Biochemist: The target is a bacterial MPN domain-containing protein, or possibly one domain of it, and the binder is an 81-residue minibinder.

Target sequence: MAHKKEVIRISRGAIDLLLVEARANPNIECCGLLGGRDGLISAVLPAKNALQSAKAYEIASEELFALFRRTRAEALEHLGIYHSHPKGENSPSPLDLERAFYPDAAYLIISPDLNASHPVRAFRIVAGRARELPLEIV

Starting binder: MKKMTKKERIEELKLDIEEAVKLFEKMIKNATEVGKNDVEDKGEPGALEKAFKLYKRAIKRFGKYLNFLLKQAKEIRKESA

Computed backbone of the complex, before any changes:
Amino acid sequence: MAHKKEVIRISRGAIDLLLVEARANPNIECCGLLGGRDGLISAVLPAKNALQSAKAYEIASEELFALFRRTRAEALEHLGIYHSHPKGENSPSPLDLERAFYPDAAYLIISPDLNASHPVRAFRIVAGRARELPLEIV
Amino acid sequence: MKKMTKKERIEELKLDIEEAVKLFEKMIKNATEVGKNDVEDKGEPGALEKAFKLYKRAIKRFGKYLNFLLKQAKEIRKESA
Repeated sequence: MAHKKEVIRISRGAIDLLLVEARANPNIECCGLLGGRDGLISAVLPAKNALQSAKAYEIASEELFALFRRTRAEALEHLGIYHSHPKGENSPSPLDLERAFYPDAAYLIISPDLNASHPVRAFRIVAGRARELPLEIV
Repeated sequence: MKKMTKKERIEELKLDIEEAVKLFEKMIKNATEVGKNDVEDKGEPGALEKAFKLYKRAIKRFGKYLNFLLKQAKEIRKESA
């Protein structure tokens, strides 16, 4: 029996926003931060992908600190980070594992595929290893 | 429209610096944990090389944060009190 008690809680509104953003441009990974309160992800904080790539993302420092300032101004906790995989599976790539610098964050990876059974998947990435976490939509 | 004062901008900069330092500490701890896997003989080939690569990336990323924050400090200095 699975005894992982860690569940990523996310609002329906946040899920919907992630899907809309991931589907808006099939040639660029979308990315951004996830905010909320009491462990519930309820805010999507989009960032420009500085790489403009379908296979990798980067948030430039200027935008990252603007997003952190926004979370402070809105009294939000930084709960996670997200990006899409416009081409391929919504699991962490080797590059995602190498670039995962936030061991405490939930990593959400979004598939824009309308037929995906699990278009949003969540992971914890620690020491270059990913562990998938269940999502609870509230 | 009301704008942030110079004092308020300085306070936000201090919070940004604190966040940058926290991110760097987390990146370093993560890289150290990767290296421990190799030293502790947990059977992960190349873990030590991955750890050094992660340390180098953390330092480079932190340098980018500091360069940006210095630029912000210079812009605040130009503002009227």

Where do they meet?

Structural biologist: The binder's two helices cover the target's aromatic F65, F68, F101 and Y102, bordered by its charged E58, R69, R72 and E98. All structures and outcomes here are computed from models of the interface, not measured.

Biochemist: Does E12H/E19L/A20F/L69I make a better or a worse binder?

Structural biologist: A far worse one, by prediction. Binder E12 originally pairs with target R72, while E19 and A20 rest on target F68 and F65. Phenylalanine may crowd position 20, but the variant cannot be placed reliably.

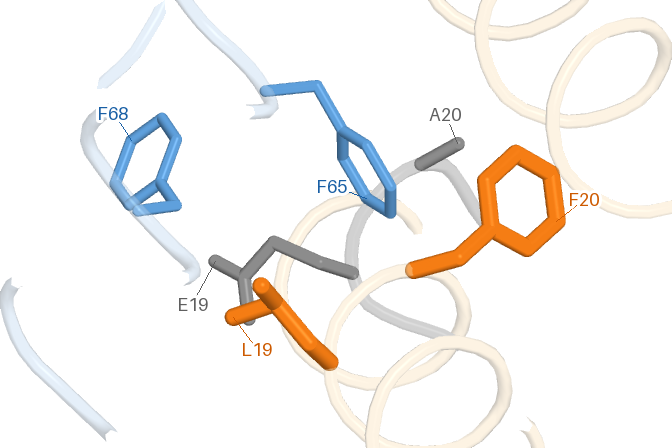
E19L/A20F near target F65 and F68, with old side chains gray, new ones orange and target residues blue. These views use one predicted model apiece and draw its polar contacts as dashes; the discussion ignores those that don't recur across predictions.

Biochemist: How does R57K/R61F compare: better, worse or equivalent?

Structural biologist: Far worse in the model. On helix 2, position 57 loses its salt bridge to target E98, and 61 moves from target F101 to L64 and F65. Binder D16 and A20 leave target F65, so the new ring may displace helix 1.

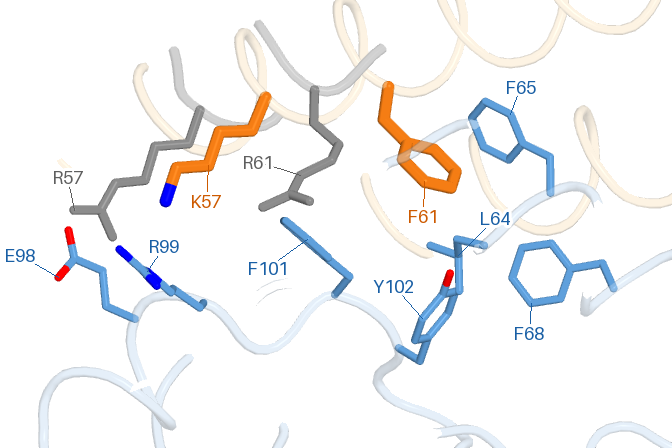
R57K/R61F near target L64, F65, E98 and F101.

Biochemist: Consider E12R/D16N. Does it raise, lower or preserve binding?

Structural biologist: It sharply lowers predicted binding. Both original helix 1 acids pair with target R72. No trustworthy pose emerges, but replacing them with positive and neutral side chains plausibly suits that basic patch poorly.

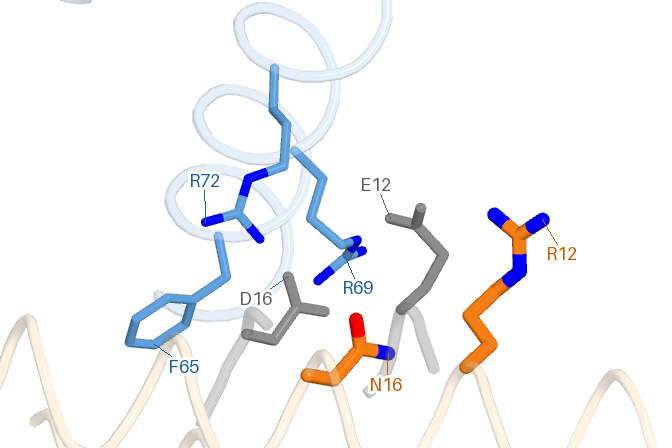
E12R/D16N near target F65, R69 and R72.

Biochemist: Is L15V/E19K/L23A/K64W a stronger binder?

Structural biologist: No, it is predicted to be much weaker, and its placement is uncertain. Trimming binder L15 and L23 may cost packing against target R72, F68 and Y102, and tryptophan cannot reproduce binder K64's salt bridge to target E58.

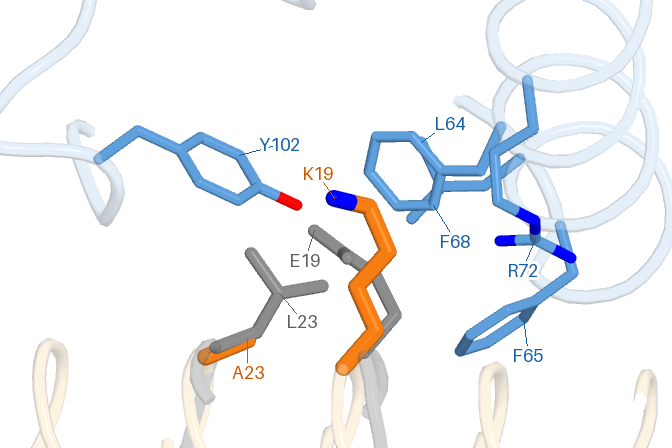
E19K/L23A near target F68, R72 and Y102.

Biochemist: Would V34A/R57N improve or worsen the binder?

Structural biologist: It improves the prediction and becomes the baseline. Binder A34 still touches target A127. Binder N57 keeps target F101, trades the E98 salt bridge for a backbone hydrogen bond, and removes a positive charge near target R99. Less repulsion may help, though neither change is isolated.

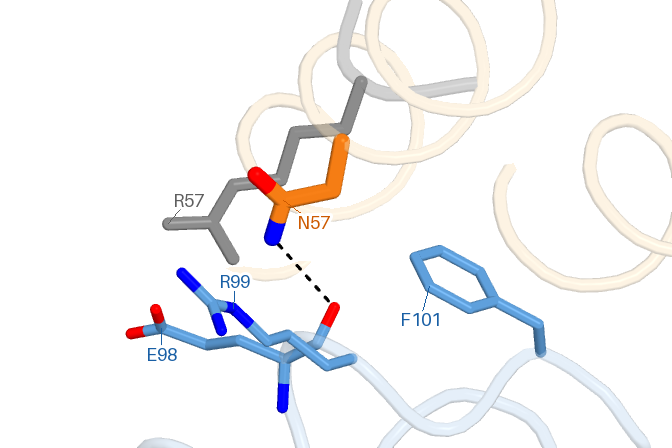
R57N near target E98, R99 and F101.

Biochemist: Evaluate E33D/F68L against that baseline: better, worse or equivalent?

Structural biologist: Worse, as modelled. The shorter binder D33 scarcely reaches target A127, and leucine at binder 68 keeps target S61 and E62 but loses F65. Either loss of packing could matter.

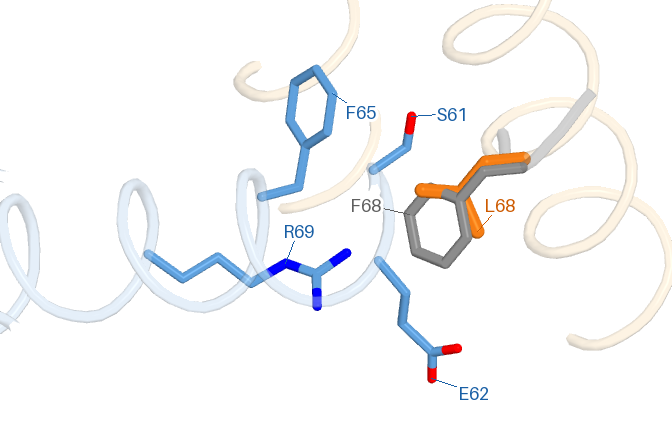
Binder F68L near target S61, E62 and F65.

Biochemist: What does D16E/A20G do to binding?

Structural biologist: Predicted binding falls steeply, with no dependable pose. In the baseline, both positions touch target F65, and D16 bridges target R69 and R72. A longer acid may fit poorly, and glycine may loosen the helix.

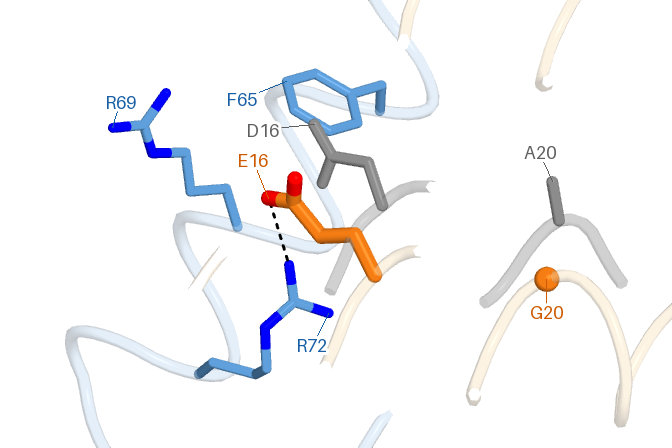
D16E/A20G near target F65, R69 and R72.

Biochemist: Does E19Q/K50M bind more strongly?

Structural biologist: Yes, by prediction, and both changes join the baseline. Binder Q19 retains target F68. Binder K50 only grazes the target near R129, whereas methionine settles against target L97, E98 and G128. That added packing is a plausible contributor.

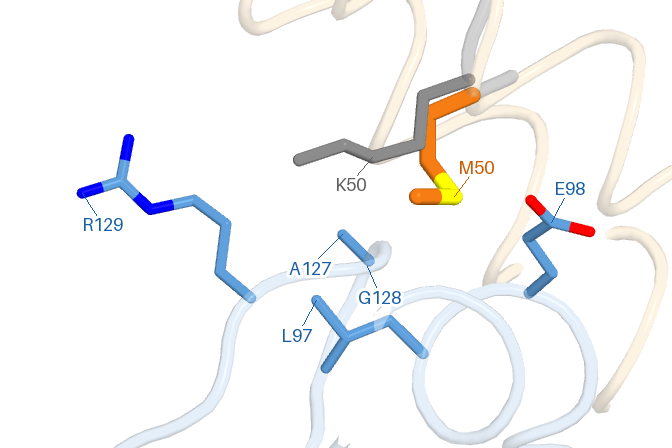
K50M near target L97, E98, G128 and R129.

Biochemist: Does E12A/D16E/N37E/K53R make the binder better or worse?

Structural biologist: Much worse, computationally. Binder positions 12, 15 and 16 all lose target R72, although E16 still pairs with target R69 and R53 with target E98. Salt bridges to target D104 and R129 also disappear, suggesting widespread loosening.

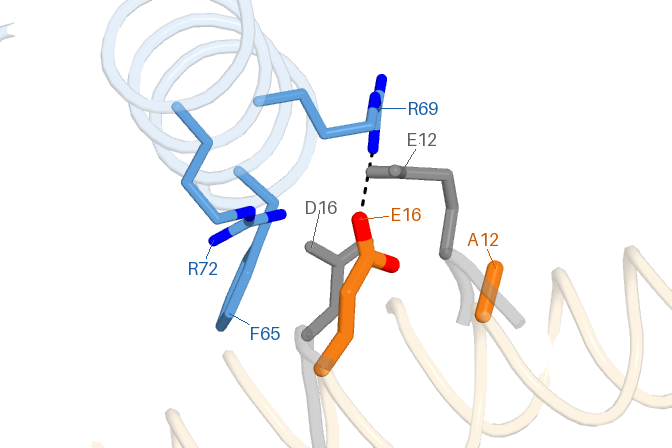
E12A/D16E near target F65, R69 and R72.

Biochemist: How would you rate A20R/F68I?

Structural biologist: Far worse in the prediction. Isoleucine keeps the partners of binder F68. Binder R20 now reaches target F68, while binder Q19 and L23 lose that ring, so the bulky arginine may push its neighbours away.

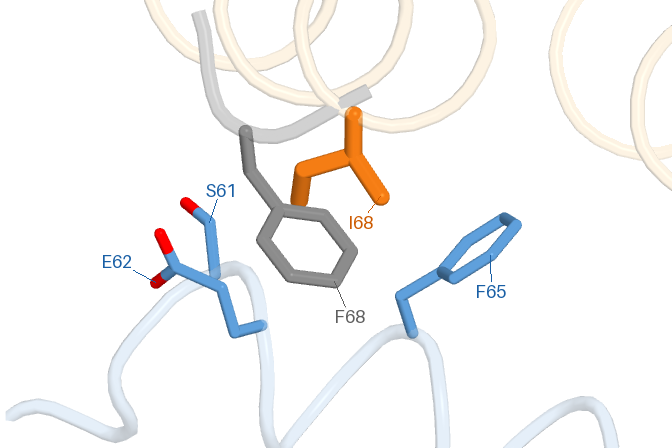
Binder F68I near target S61, E62 and F65.

Biochemist: Take D16E/F68D. Does binding rise, fall or hold?

Structural biologist: It is expected to fall greatly. Binder E16 keeps target R69 but loses F65 and R72. Binder D68 also loses target F65 and puts a negative charge beside target E62, probably adding repulsion.

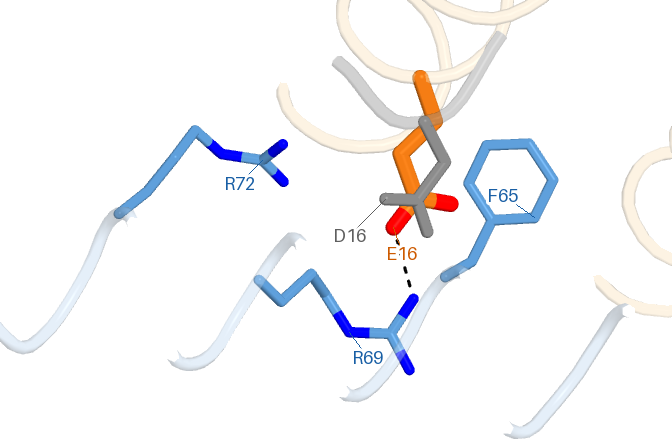
D16E near target F65, R69 and R72.

Biochemist: Is the L15Y/F68H variant stronger?

Structural biologist: No, it is predicted to bind about as well, so the baseline stays. Histidine preserves the old ring's partners, and binder Y15 lies against target R69 and R72. This may offset binder E12 and D16 losing their bridges to R72, with E12 switching to R69.

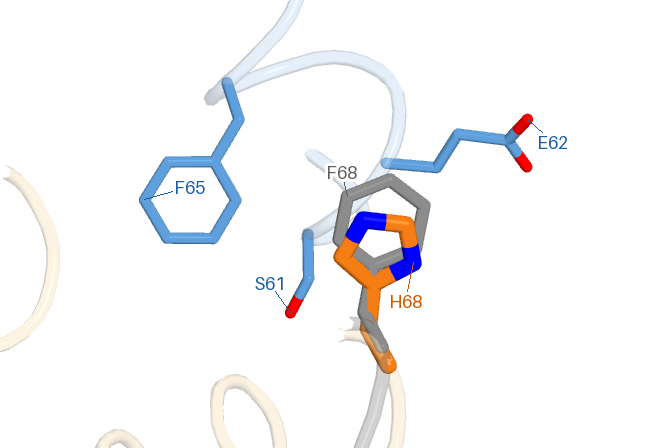
Binder F68H near target S61, E62 and F65.

Biochemist: Would K53G/A58L give a better or a worse binder?

Structural biologist: A far worse one in the model. Glycine gives up binder K53's packing and salt bridge with target E98 and may destabilize helix 2. Leucine at binder 58, like alanine, hardly reaches target F101.

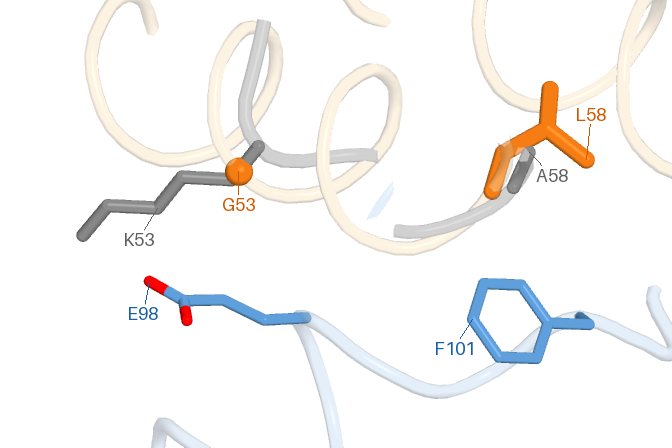
K53G/A58L near target E98 and F101.

Biochemist: Evaluate L15G/A34S/N57Q/K64R: better, worse or equivalent?

Structural biologist: Worse, by prediction. Binder G15 largely loses target R72, and Q57 loses the hydrogen bond to target E98's backbone. Binder S34 and R64 keep their partners, making positions 15 and 57 the likelier causes.

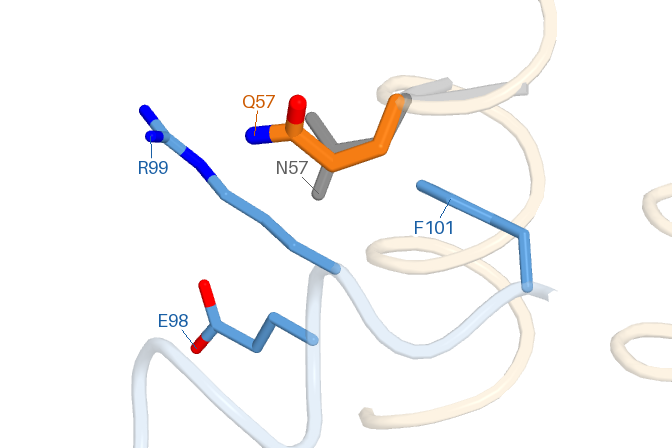
N57Q near target E98, R99 and F101.

Biochemist: Consider Q19L/L23V/K26L/R61K. How does binding respond?

Structural biologist: Modelled binding drops sharply. Binder L19 gains target F65, but V23 loses target F68, and positions 26 and 61 lose their salt bridges to target D104 and E58, respectively. Together the losses apparently outweigh the gain.

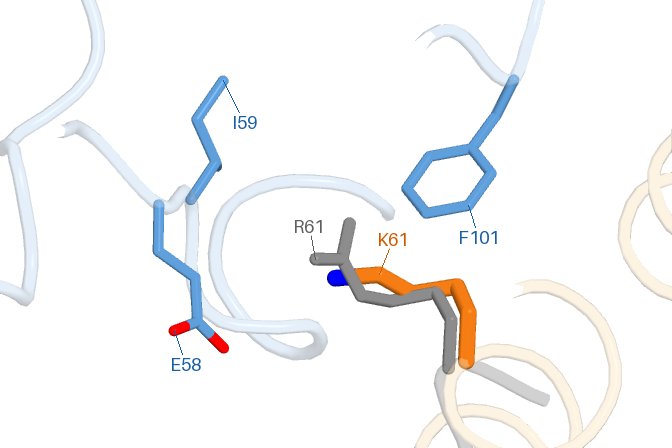
R61K near target E58 and F101.

Biochemist: Is Q19R/D38E/K42P/R61Q a stronger binder?

Structural biologist: Yes, it is predicted to be stronger and becomes the baseline. Binder R19 spans target F65 and F68, while Q61 keeps target F101 but gives up E58. Binder E38 and P42 make no lasting target contact, and N37 gains a hydrogen bond to target R129. The new contacts may help, but no single change can be credited.

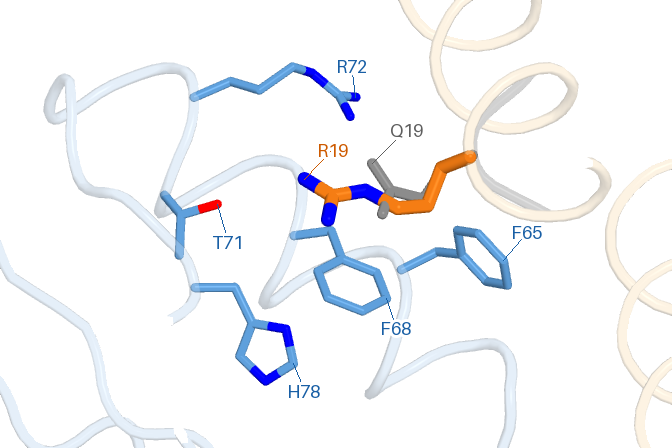
Q19R near target F65, F68 and R72.

Biochemist: Does M50K/Q61H leave the binder better or worse?

Structural biologist: Worse, as computed. Lysine loses methionine's packing on target E98 and G128 and sits near positive target R129, whose hydrogen bond to binder N37 disappears. Binder H61 gains a hydrogen bond to target R99, apparently too little to compensate.

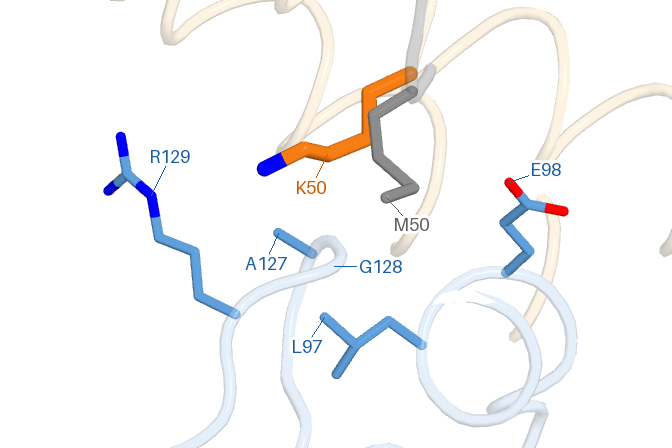
M50K near target E98, G128 and R129.

Biochemist: Which design comes out best overall?

Structural biologist: The one carrying E19R/V34A/D38E/K42P/K50M/R57N/R61Q. It is predicted to be far better than the start, with a confidently modelled interface.

Final binder: MKKMTKKERIEELKLDIERAVKLFEKMIKNATEAGKNEVEDPGEPGALEMAFKLYKNAIKQFGKYLNFLLKQAKEIRKESA

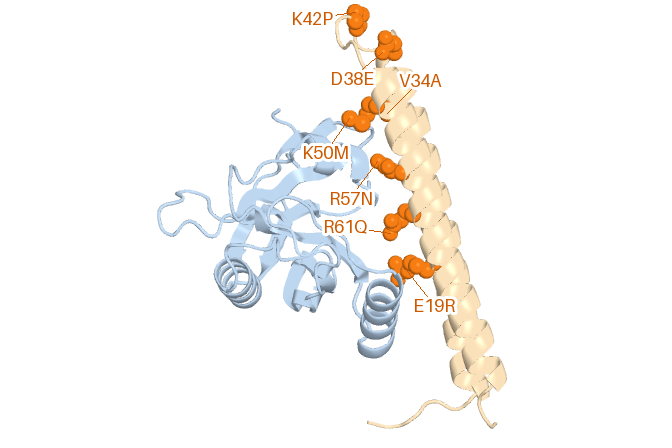
The final complex, with the target pale blue, the binder pale orange and side chains that differ from the start as orange spheres.

Biochemist: So what does this target want from a binder?

Structural biologist: The changes come in groups, so individual preferences are inferences. On helix 1, the predictions favor acids at 12 and 16, especially aspartate at 16, facing the target's R69 and R72 patch. They also favor covering target F65 and F68 with a long side chain at binder 19, a small alanine at 20 and leucine at 23.

On helix 2, they favor methionine at 50, lysine at 53 and neutral asparagine at 57 around target E98. Glutamine at binder 61 suffices against target F101, and a ring at binder 68 suits target S61, E62 and F65.

They disfavor variants with bulk at binder 20, glycine at helical contact positions, or like charges facing target E62, R72 or R129.